Scientist: The target is a putative sulfotransferase from Ixodidae, the hard ticks: MYWYLYSLVTLTCMIQGSDAGSPVDSNLYIDSLLTTLVPLHARSLGLENVSLPNCAFKVPSTAVTNRDVSVELHGGWLLGLVSPGLARRGQCSAPGWLGMNITVGCYVSLDNAHLSYAGSAKGDNLLNTNRSIVLQAAPFSANALLEVTSTPGGVPRVRTWALQPFTFAVGTSPKLSLNTPRQATFDKEASKCAYASLSNVLLVAYREALERAVSATRLPLP

The starting design is a 63-residue minibinder: SKQIEEIHRLLYEYAIAHPGMTEAEFRKRFRSKGYSDEAFDDLMHQYKVEKDEYIAYLRKKFG

Predicted complex (target, then binder):
């Protein structure tokens, strides 16, 4: 009886004592990083308003009643990386050992990023109208994996910054005269342009902002 | 093309020349020229979205 009770109490205490580093510690570290430090460095890297490359694509004709649509996008802007900034999605891993290093892993939501383009679409109707448009694109349910690592007491660095596959919600103003399957093709092609631009910014300049930000604060201990 | 011109003329007849023609009657007329129901639905979608532009174009083109 007593050894059984002692064993339960000891085990409970050891589990609690050995859990000095918890997912809450990692959540706090990552939230502070993403809300304060990353926006500061992202702004200094020019990421508040990012000019985007031009893009062009076609939506093929599907019937005698429609034409190939030629789409040209220009004057693109990426917003949201500084204000409101990217946010954690879900719970981080507890701080833990990976070899000789402490490592924290989290998913970062990309859903605050927003892309807009000016452009033109020609041939969405049988009048062959050349229509000036504004295209809006926003990733949805989109995540990147962030892992931060260091030796104990050392300066942290980014171990992993990797985009998961995602897509965009796409809209135009004015609306185009596309039927459902051609609208789906348009959205797919527009999403390819948006993905290429967003991924390049995230994997290059935004990763640099992450590296600068993580170096300022030591990781929580396991 | 000759098909696009024919389609514009058929739409002119429905939208302007014969204001009493129903959409169902227009579908039958469009089908009688050898065009599919899918092509009709696509044309009507375009027309309904851009009605004023189509009417202005057709009026200028055919009177």
């Amino acid at each position: 009886m007593y050894w059984y009770l002692y064993s339960l109490v000891t085990l409970t205490c050891m589990i609690q004592g050995s859990d000095a580093g918890s997912p809450v510690d990692s959540n706090l570290y990552i939230d502070s990083l993403l809300t304060t430090l990353v926006p500061l460095h992202a702004r200094s890297l020019g990421l508040e308003n990012v000019s985007l490359p031009n893009c062009a694509f076609k939506v093929p004709s599907t019937a005698v009643t429609n034409r190939d649509v030629s789409v040209e996008l220009h004057g693109g802007w990426l917003l949201g990386l500084v204000s409101p900034g990217l946010a954690r999605r879900g719970q981080c891993s507890a701080p833990g050992w990976l070899g000789m290093n402490i490592t924290v892993g989290c998913y970062v939501s990309l859903d605050n990023a927003h892309l807009s383009y000016a452009g033109s679409a020609k041939g969405d109707n049988l009048l062959n109208t050349n229509r000036s448009i504004v295209l809006q694109a926003a990733p949805f349910s989109a995540n990147a994996l962030l892992e931060v690592t260091s030796t104990p007491g050392g300066v942290p660095r980014v171990r992993t910054w990797a985009l998961q596959p995602f897509t965009f919600a796409v809209g135009t103003s004015p609306k185009l005269s596309l039927n459902t399957p051609r609208q789906a093709t348009f959205d797919k092609e527009a999403s390819k342009c948006a993905y290429a631009s967003l991924s390049n910014v995230l994997l290059v300049a935004y990763r640099e902002a992450l590296e600068r930000a993580v170096s300022a604060t030591r990781l929580p201990l396991p | 093309s000759k098909q696009i011109e024919e389609i514009h003329r058929l739409l002119y007849e429905y939208a302007i020349a014969h204001p009493g023609m129903t959409e169902a009657e227009f579908r039958k007329r469009f089908r009688s020229k050898g065009y599919s129901d899918e092509a009709f639905d696509d044309l009507m979608h375009q027309y309904k979205v851009e009605k004023d532009e189509y009417i202005a174009y057709l009026r200028k083109k055919f009177g």

Where do they meet?

Colleague: Mostly on target loops. The binder's helix 1 touches target V64 and L126, helix 3 lies against T65, N66, N125 and N179, and helix 4 covers L127 and reaches R131 on a strand. All structures here are computer models, and the effects on binding are predicted from them, not measured.

Scientist: What does D42N+L43H+E50Y do, in the binder's helix 3 and the following loop?

Colleague: It is predicted to be very harmful. Originally, D42 hydrogen-bonds to target T65, N66 and N179, L43 rests against T65, and E50 forms a salt bridge with R131. The variant cannot be placed reliably on the target, so no single substitution can be blamed.

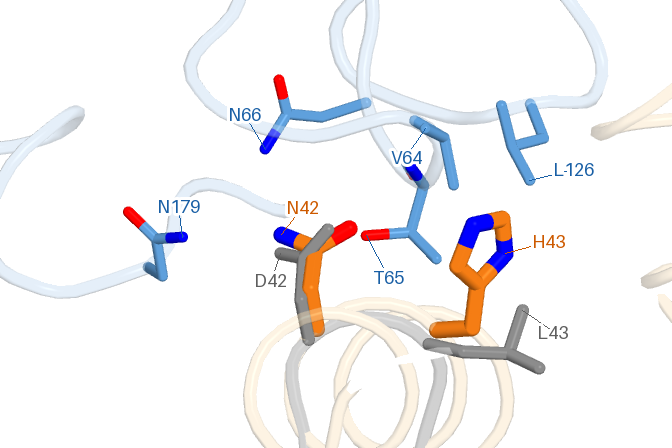
D42N+L43H overlaid on the earlier pose near target T65, N66 and N179, with old side chains gray, new ones orange and target residues blue. In every panel, a dashed line is a polar contact in that particular model; the discussion ignores those that don't recur across predictions.

Scientist: What about H8F+V49D, in helices 1 and 3?

Colleague: The pair is predicted to improve binding greatly. F8 gives up histidine's hydrogen bond to the target's L126 backbone but lies against both L126 and L127. D49 hydrogen-bonds to target S177, which valine only grazed. A nonpolar ring suits leucines and a carboxylate suits serine, so either could contribute. This becomes the best design so far, and both carry forward.

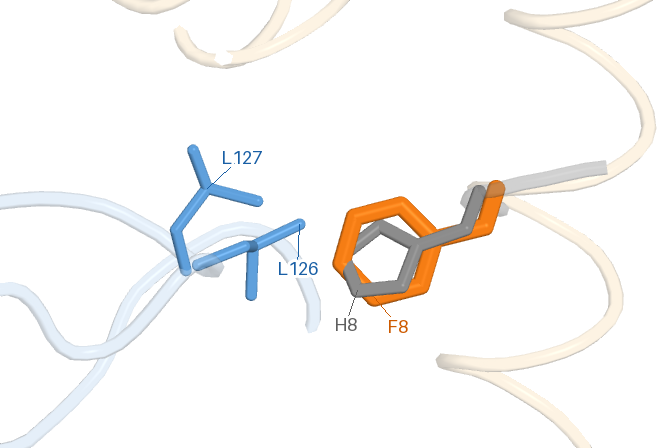
H8F beside target L126 and L127.

Scientist: And adding H45E+Y54M, in helices 3 and 4?

Colleague: That is predicted to impair binding. E45 loses histidine's hydrogen bond to the target's L178 backbone. M54 still touches target L127 but lacks tyrosine's bond to the L126 backbone, and binder F8 slips off L127. Any of these losses may matter.

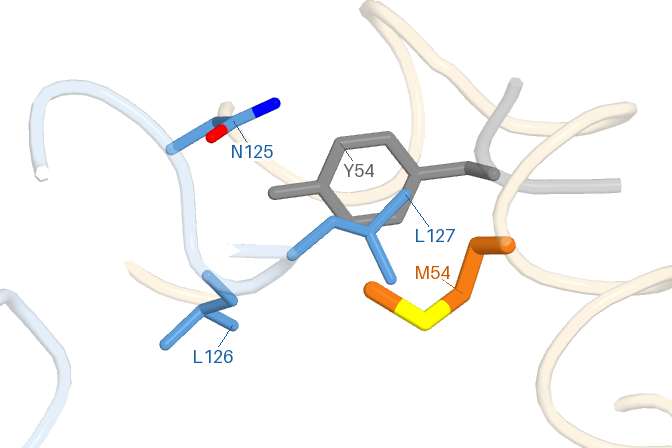
Y54M beside target N125, L126 and L127.

Scientist: How does Q46I fare, in helix 3?

Colleague: It is predicted to be very harmful. Glutamine hydrogen-bonds to the backbone of target T65 and L126, bridging separate loops. Isoleucine contacts N125 and S177, but its side chain cannot hydrogen-bond, which probably leaves those backbone groups without a partner.

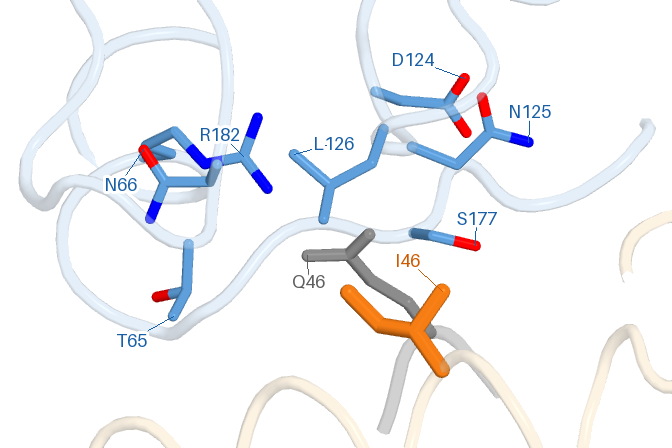
Q46I among target T65, N125, L126 and S177.

Scientist: What happens with Y54R?

Colleague: Arginine is predicted to impair binding severely. Tyrosine sits against target L127 and bonds to the L126 backbone. A flexible, charged chain may suit that nonpolar patch poorly, though there is no dependable bound arrangement to confirm it.

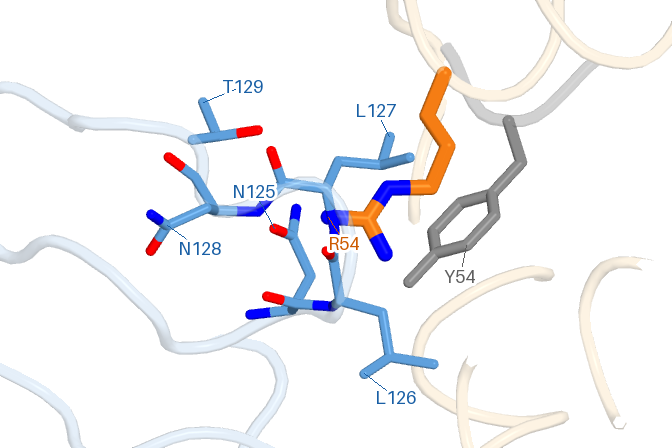
Y54R overlaid on the earlier pose near target N125, L126 and L127.

Scientist: And I7Y+E50L, in helix 1 and the loop?

Colleague: Together they are predicted to be very harmful. I7 normally touches target V64, while E50 bonds to N125 and pairs with R131. Tyrosine might crowd the first site, or leucine might mismatch the polar second one, but the variant's placement is too uncertain to tell.

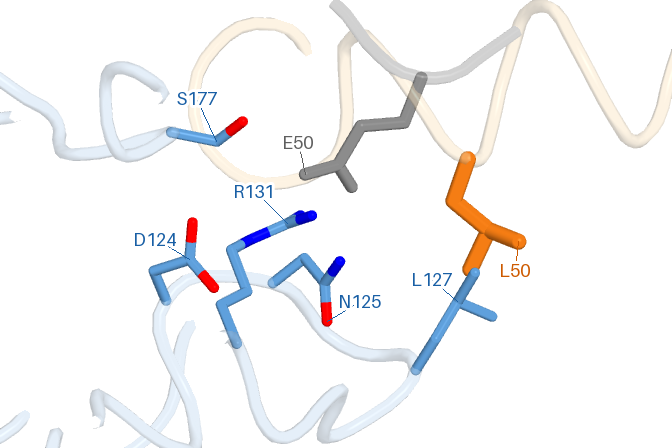
E50L overlaid on the earlier pose near target D124, N125 and R131.

Scientist: What does D49S do?

Colleague: It is predicted to be harmless, with no gain, so D49 stays. Serine loses the hydrogen bond to target S177, while binder E53 picks up contacts with target L127 and T129. Either those compensate, or the S177 bond contributes little.

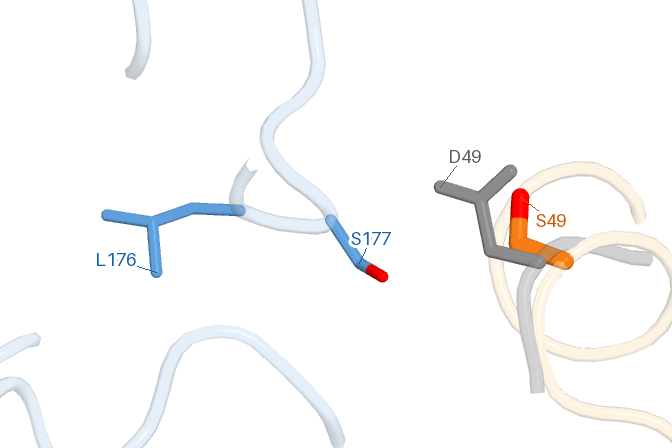
D49S beside target L176 and S177.

Scientist: How about D42S+E50K?

Colleague: That combination is predicted to impair binding sharply. In the best design so far, D42 and E50 form salt bridges with target R182 and R131, respectively. Removing both acids and putting lysine near an arginine plausibly spoils the charge match, although no convincing complex emerges.

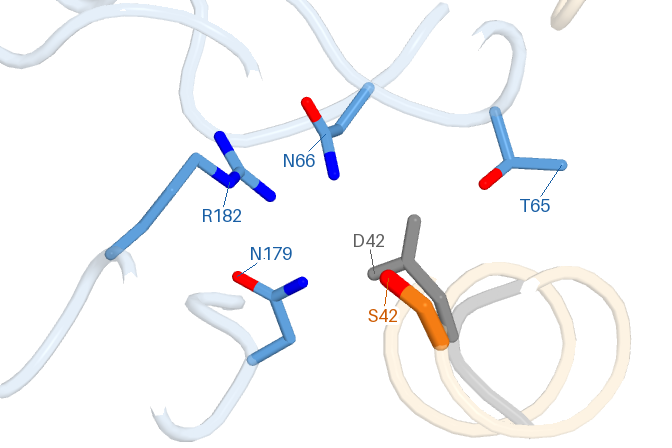
D42S overlaid on the earlier pose near target T65, N66, N179 and R182.

Scientist: And E50T alone?

Colleague: Threonine is predicted to be helpful. It only brushes target N125, R131 and S177, giving up glutamate's hydrogen bond and salt bridge. However, it removes a negative charge close to target D124, and binder E53 gains hydrogen bonds to target N125 and T129. Less repulsion and better-placed neighbours may outweigh the losses. T50 joins the best design so far.

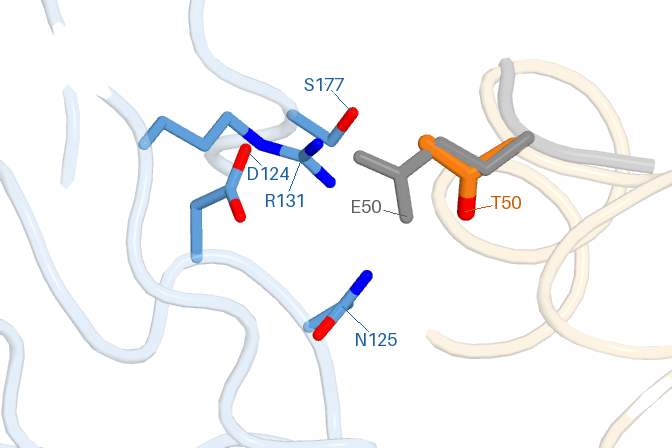
E50T among target D124, N125, R131 and S177.

Scientist: What comes of D49E+Y54L?

Colleague: It is predicted to be very harmful. The longer E49 touches target S177 without hydrogen-bonding. L54 keeps target L127 but loses N125 and the L126 backbone bond. Binder F8 also leaves L127, and D42 loses its salt bridge to target R182, so the cause could lie in several places.

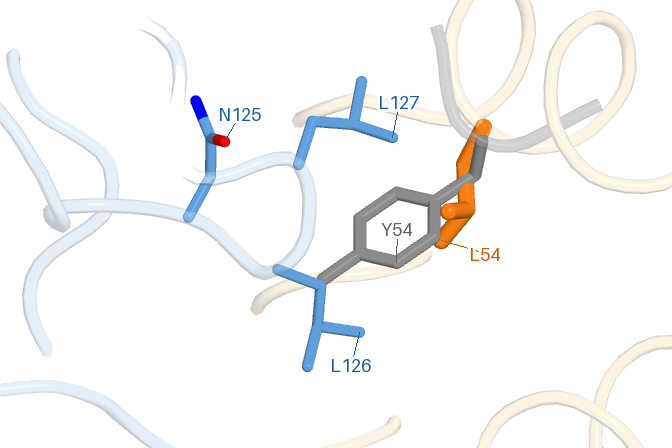
Y54L beside target N125, L126 and L127.

Scientist: And F8L+Y54M?

Colleague: This variant is predicted to impair binding greatly. L8 reaches only target L126, and M54 only L127. Each aromatic residue spanned more of that loop, which suggests that broad rings cover it better than aliphatic chains do.

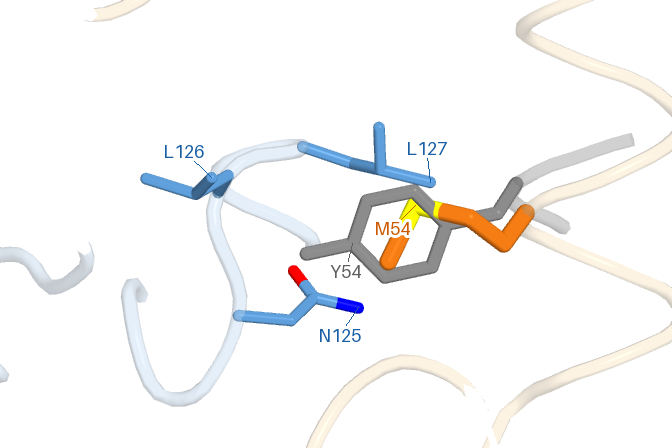
Y54M near target N125, L126 and L127.

Scientist: What about R29L, in helix 2?

Colleague: It is predicted to be neutral and is not kept. Neither side chain makes lasting contact with the target, which probably explains the indifference.

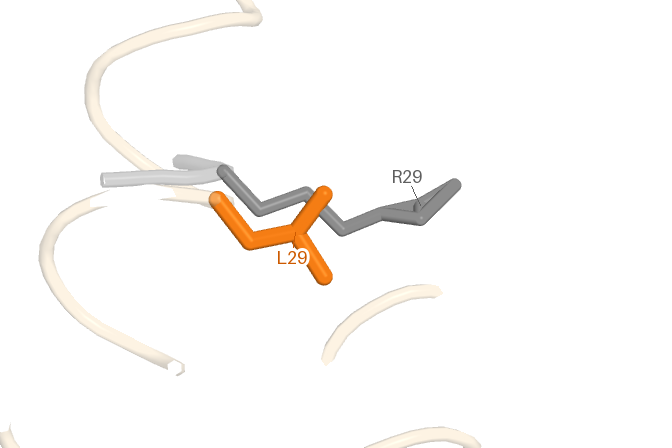
R29L, with no target residue close enough to draw.

Scientist: How does F30Y+H45V+Y54Q fare, across helices 2, 3 and 4?

Colleague: The trio is predicted to be very harmful. Y30 hardly reaches target T65, where phenylalanine rested, while V45 still touches S177. Q54 retains only L127. Binder I7 and Y35 also lose target V64, so the disturbance looks widespread and cannot be assigned to one substitution.

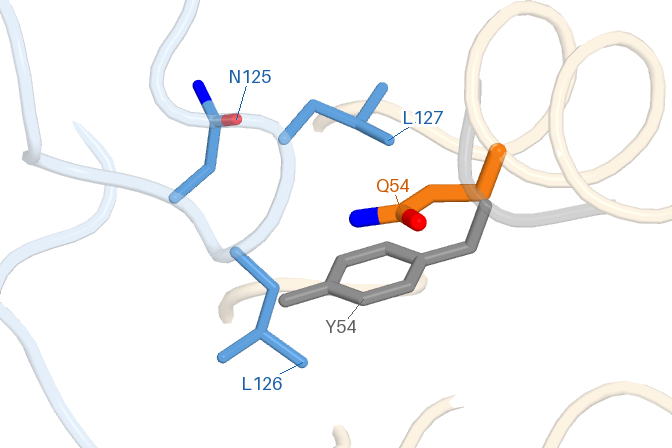
Y54Q beside target N125, L126 and L127.

Scientist: And Q46L?

Colleague: Leucine is predicted to impair binding severely. It settles against target N66 and S177 but, like isoleucine, forfeits the backbone bonds to T65 and L126. Nonpolar contact apparently cannot replace that polar bridge.

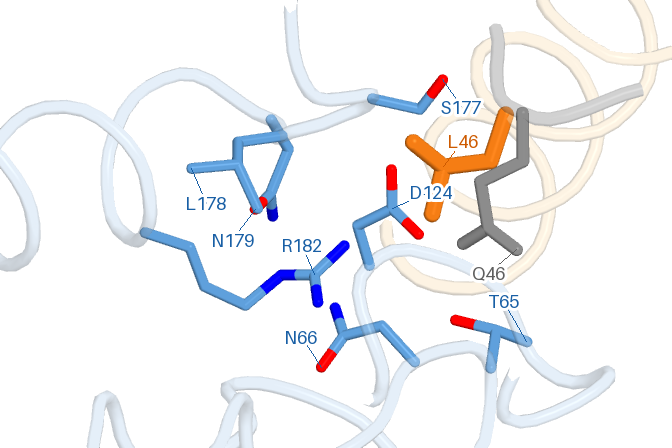
Q46L among target T65, N66 and S177.

Scientist: What does F30L+D42M+D49E do?

Colleague: It is predicted to be very harmful. The original residues engage target T65, N66, R182 and S177, and the variant finds no trustworthy position. Methionine cannot reproduce D42's polar network, a plausible cause, though the other substitutions may share the blame.

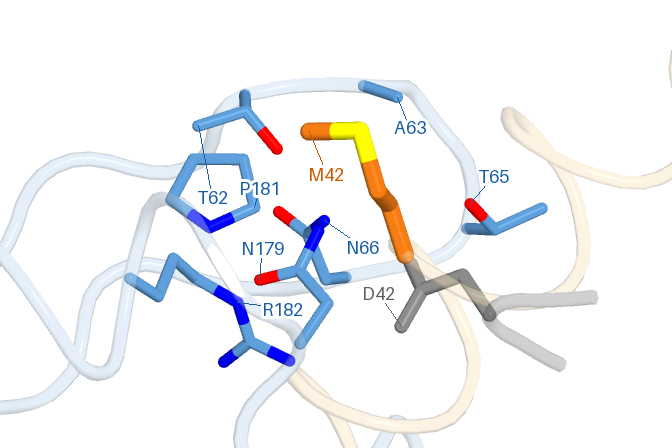
D42M overlaid on the earlier pose near target T65, N66, N179 and R182.

Scientist: And R29L+T50D+Y54F?

Colleague: These are predicted to improve binding, and all three enter the best design so far. D50 hydrogen-bonds to target N125 and pairs with R131; being shorter than glutamate, it may avoid D124. F54 loses the L126 backbone bond yet still covers N125 and L127, suggesting that the ring matters more than the hydroxyl. L29 stays clear of the target. The credit cannot be divided among them.

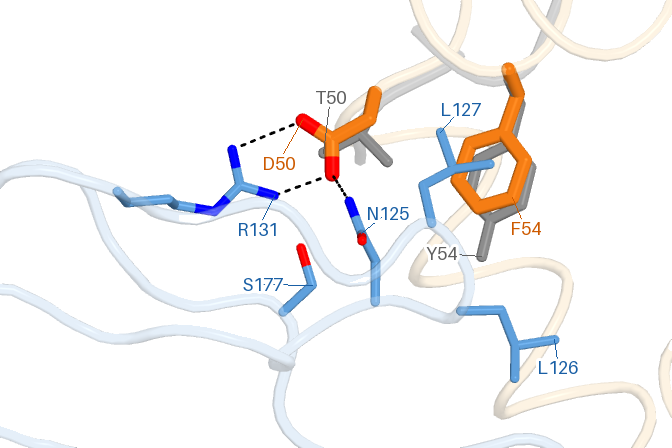
T50D+Y54F near target N125, L126, L127 and R131.

Scientist: What about D50N?

Colleague: It is predicted to be harmless but no better, so D50 stays. Asparagine trades the N125 bond and the salt bridge for hydrogen bonds to target R131 and S177. A negative charge therefore seems optional here.

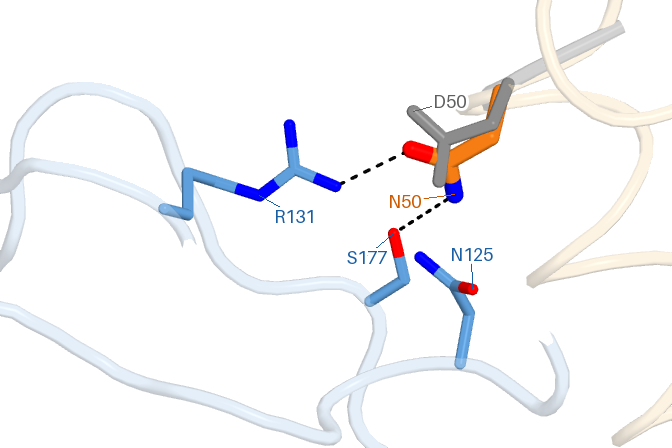
D50N among target N125, R131 and S177.

Scientist: Which design is best overall?

Colleague: The one carrying H8F+R29L+V49D+E50D+Y54F, which has a confidently modelled interface and is predicted to bind far better than the start: SKQIEEIFRLLYEYAIAHPGMTEAEFRKLFRSKGYSDEAFDDLMHQYKDDKDEFIAYLRKKFG

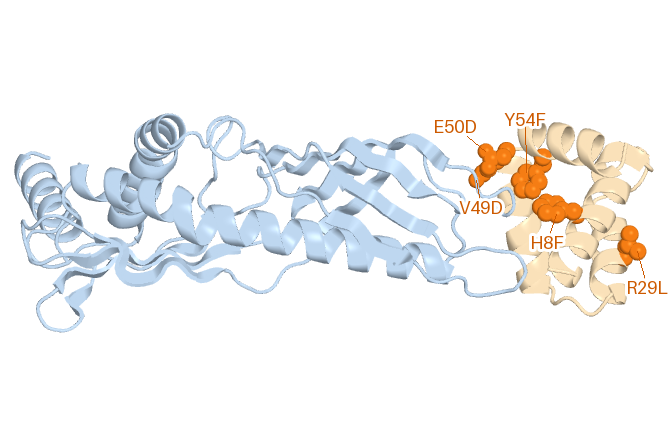
The final complex, with the target pale blue, the binder pale orange and side chains that differ from the start as orange spheres.

Scientist: So what does this target want from a binder?

Colleague: The predictions favor aromatic rings at binder positions 8 and 54, over target L126 and L127, and glutamine at 46 to link the T65 and L126 backbones. They favor keeping aspartate at 42, beside target T65 and N66, although it is only ever replaced alongside other residues. Position 50 suits a short polar side chain near target N125 and R131, while 49 accepts aspartate or serine. They argue against aliphatic residues at 46, nonaromatic ones at 54 and, less certainly, bulky or positive ones at 50.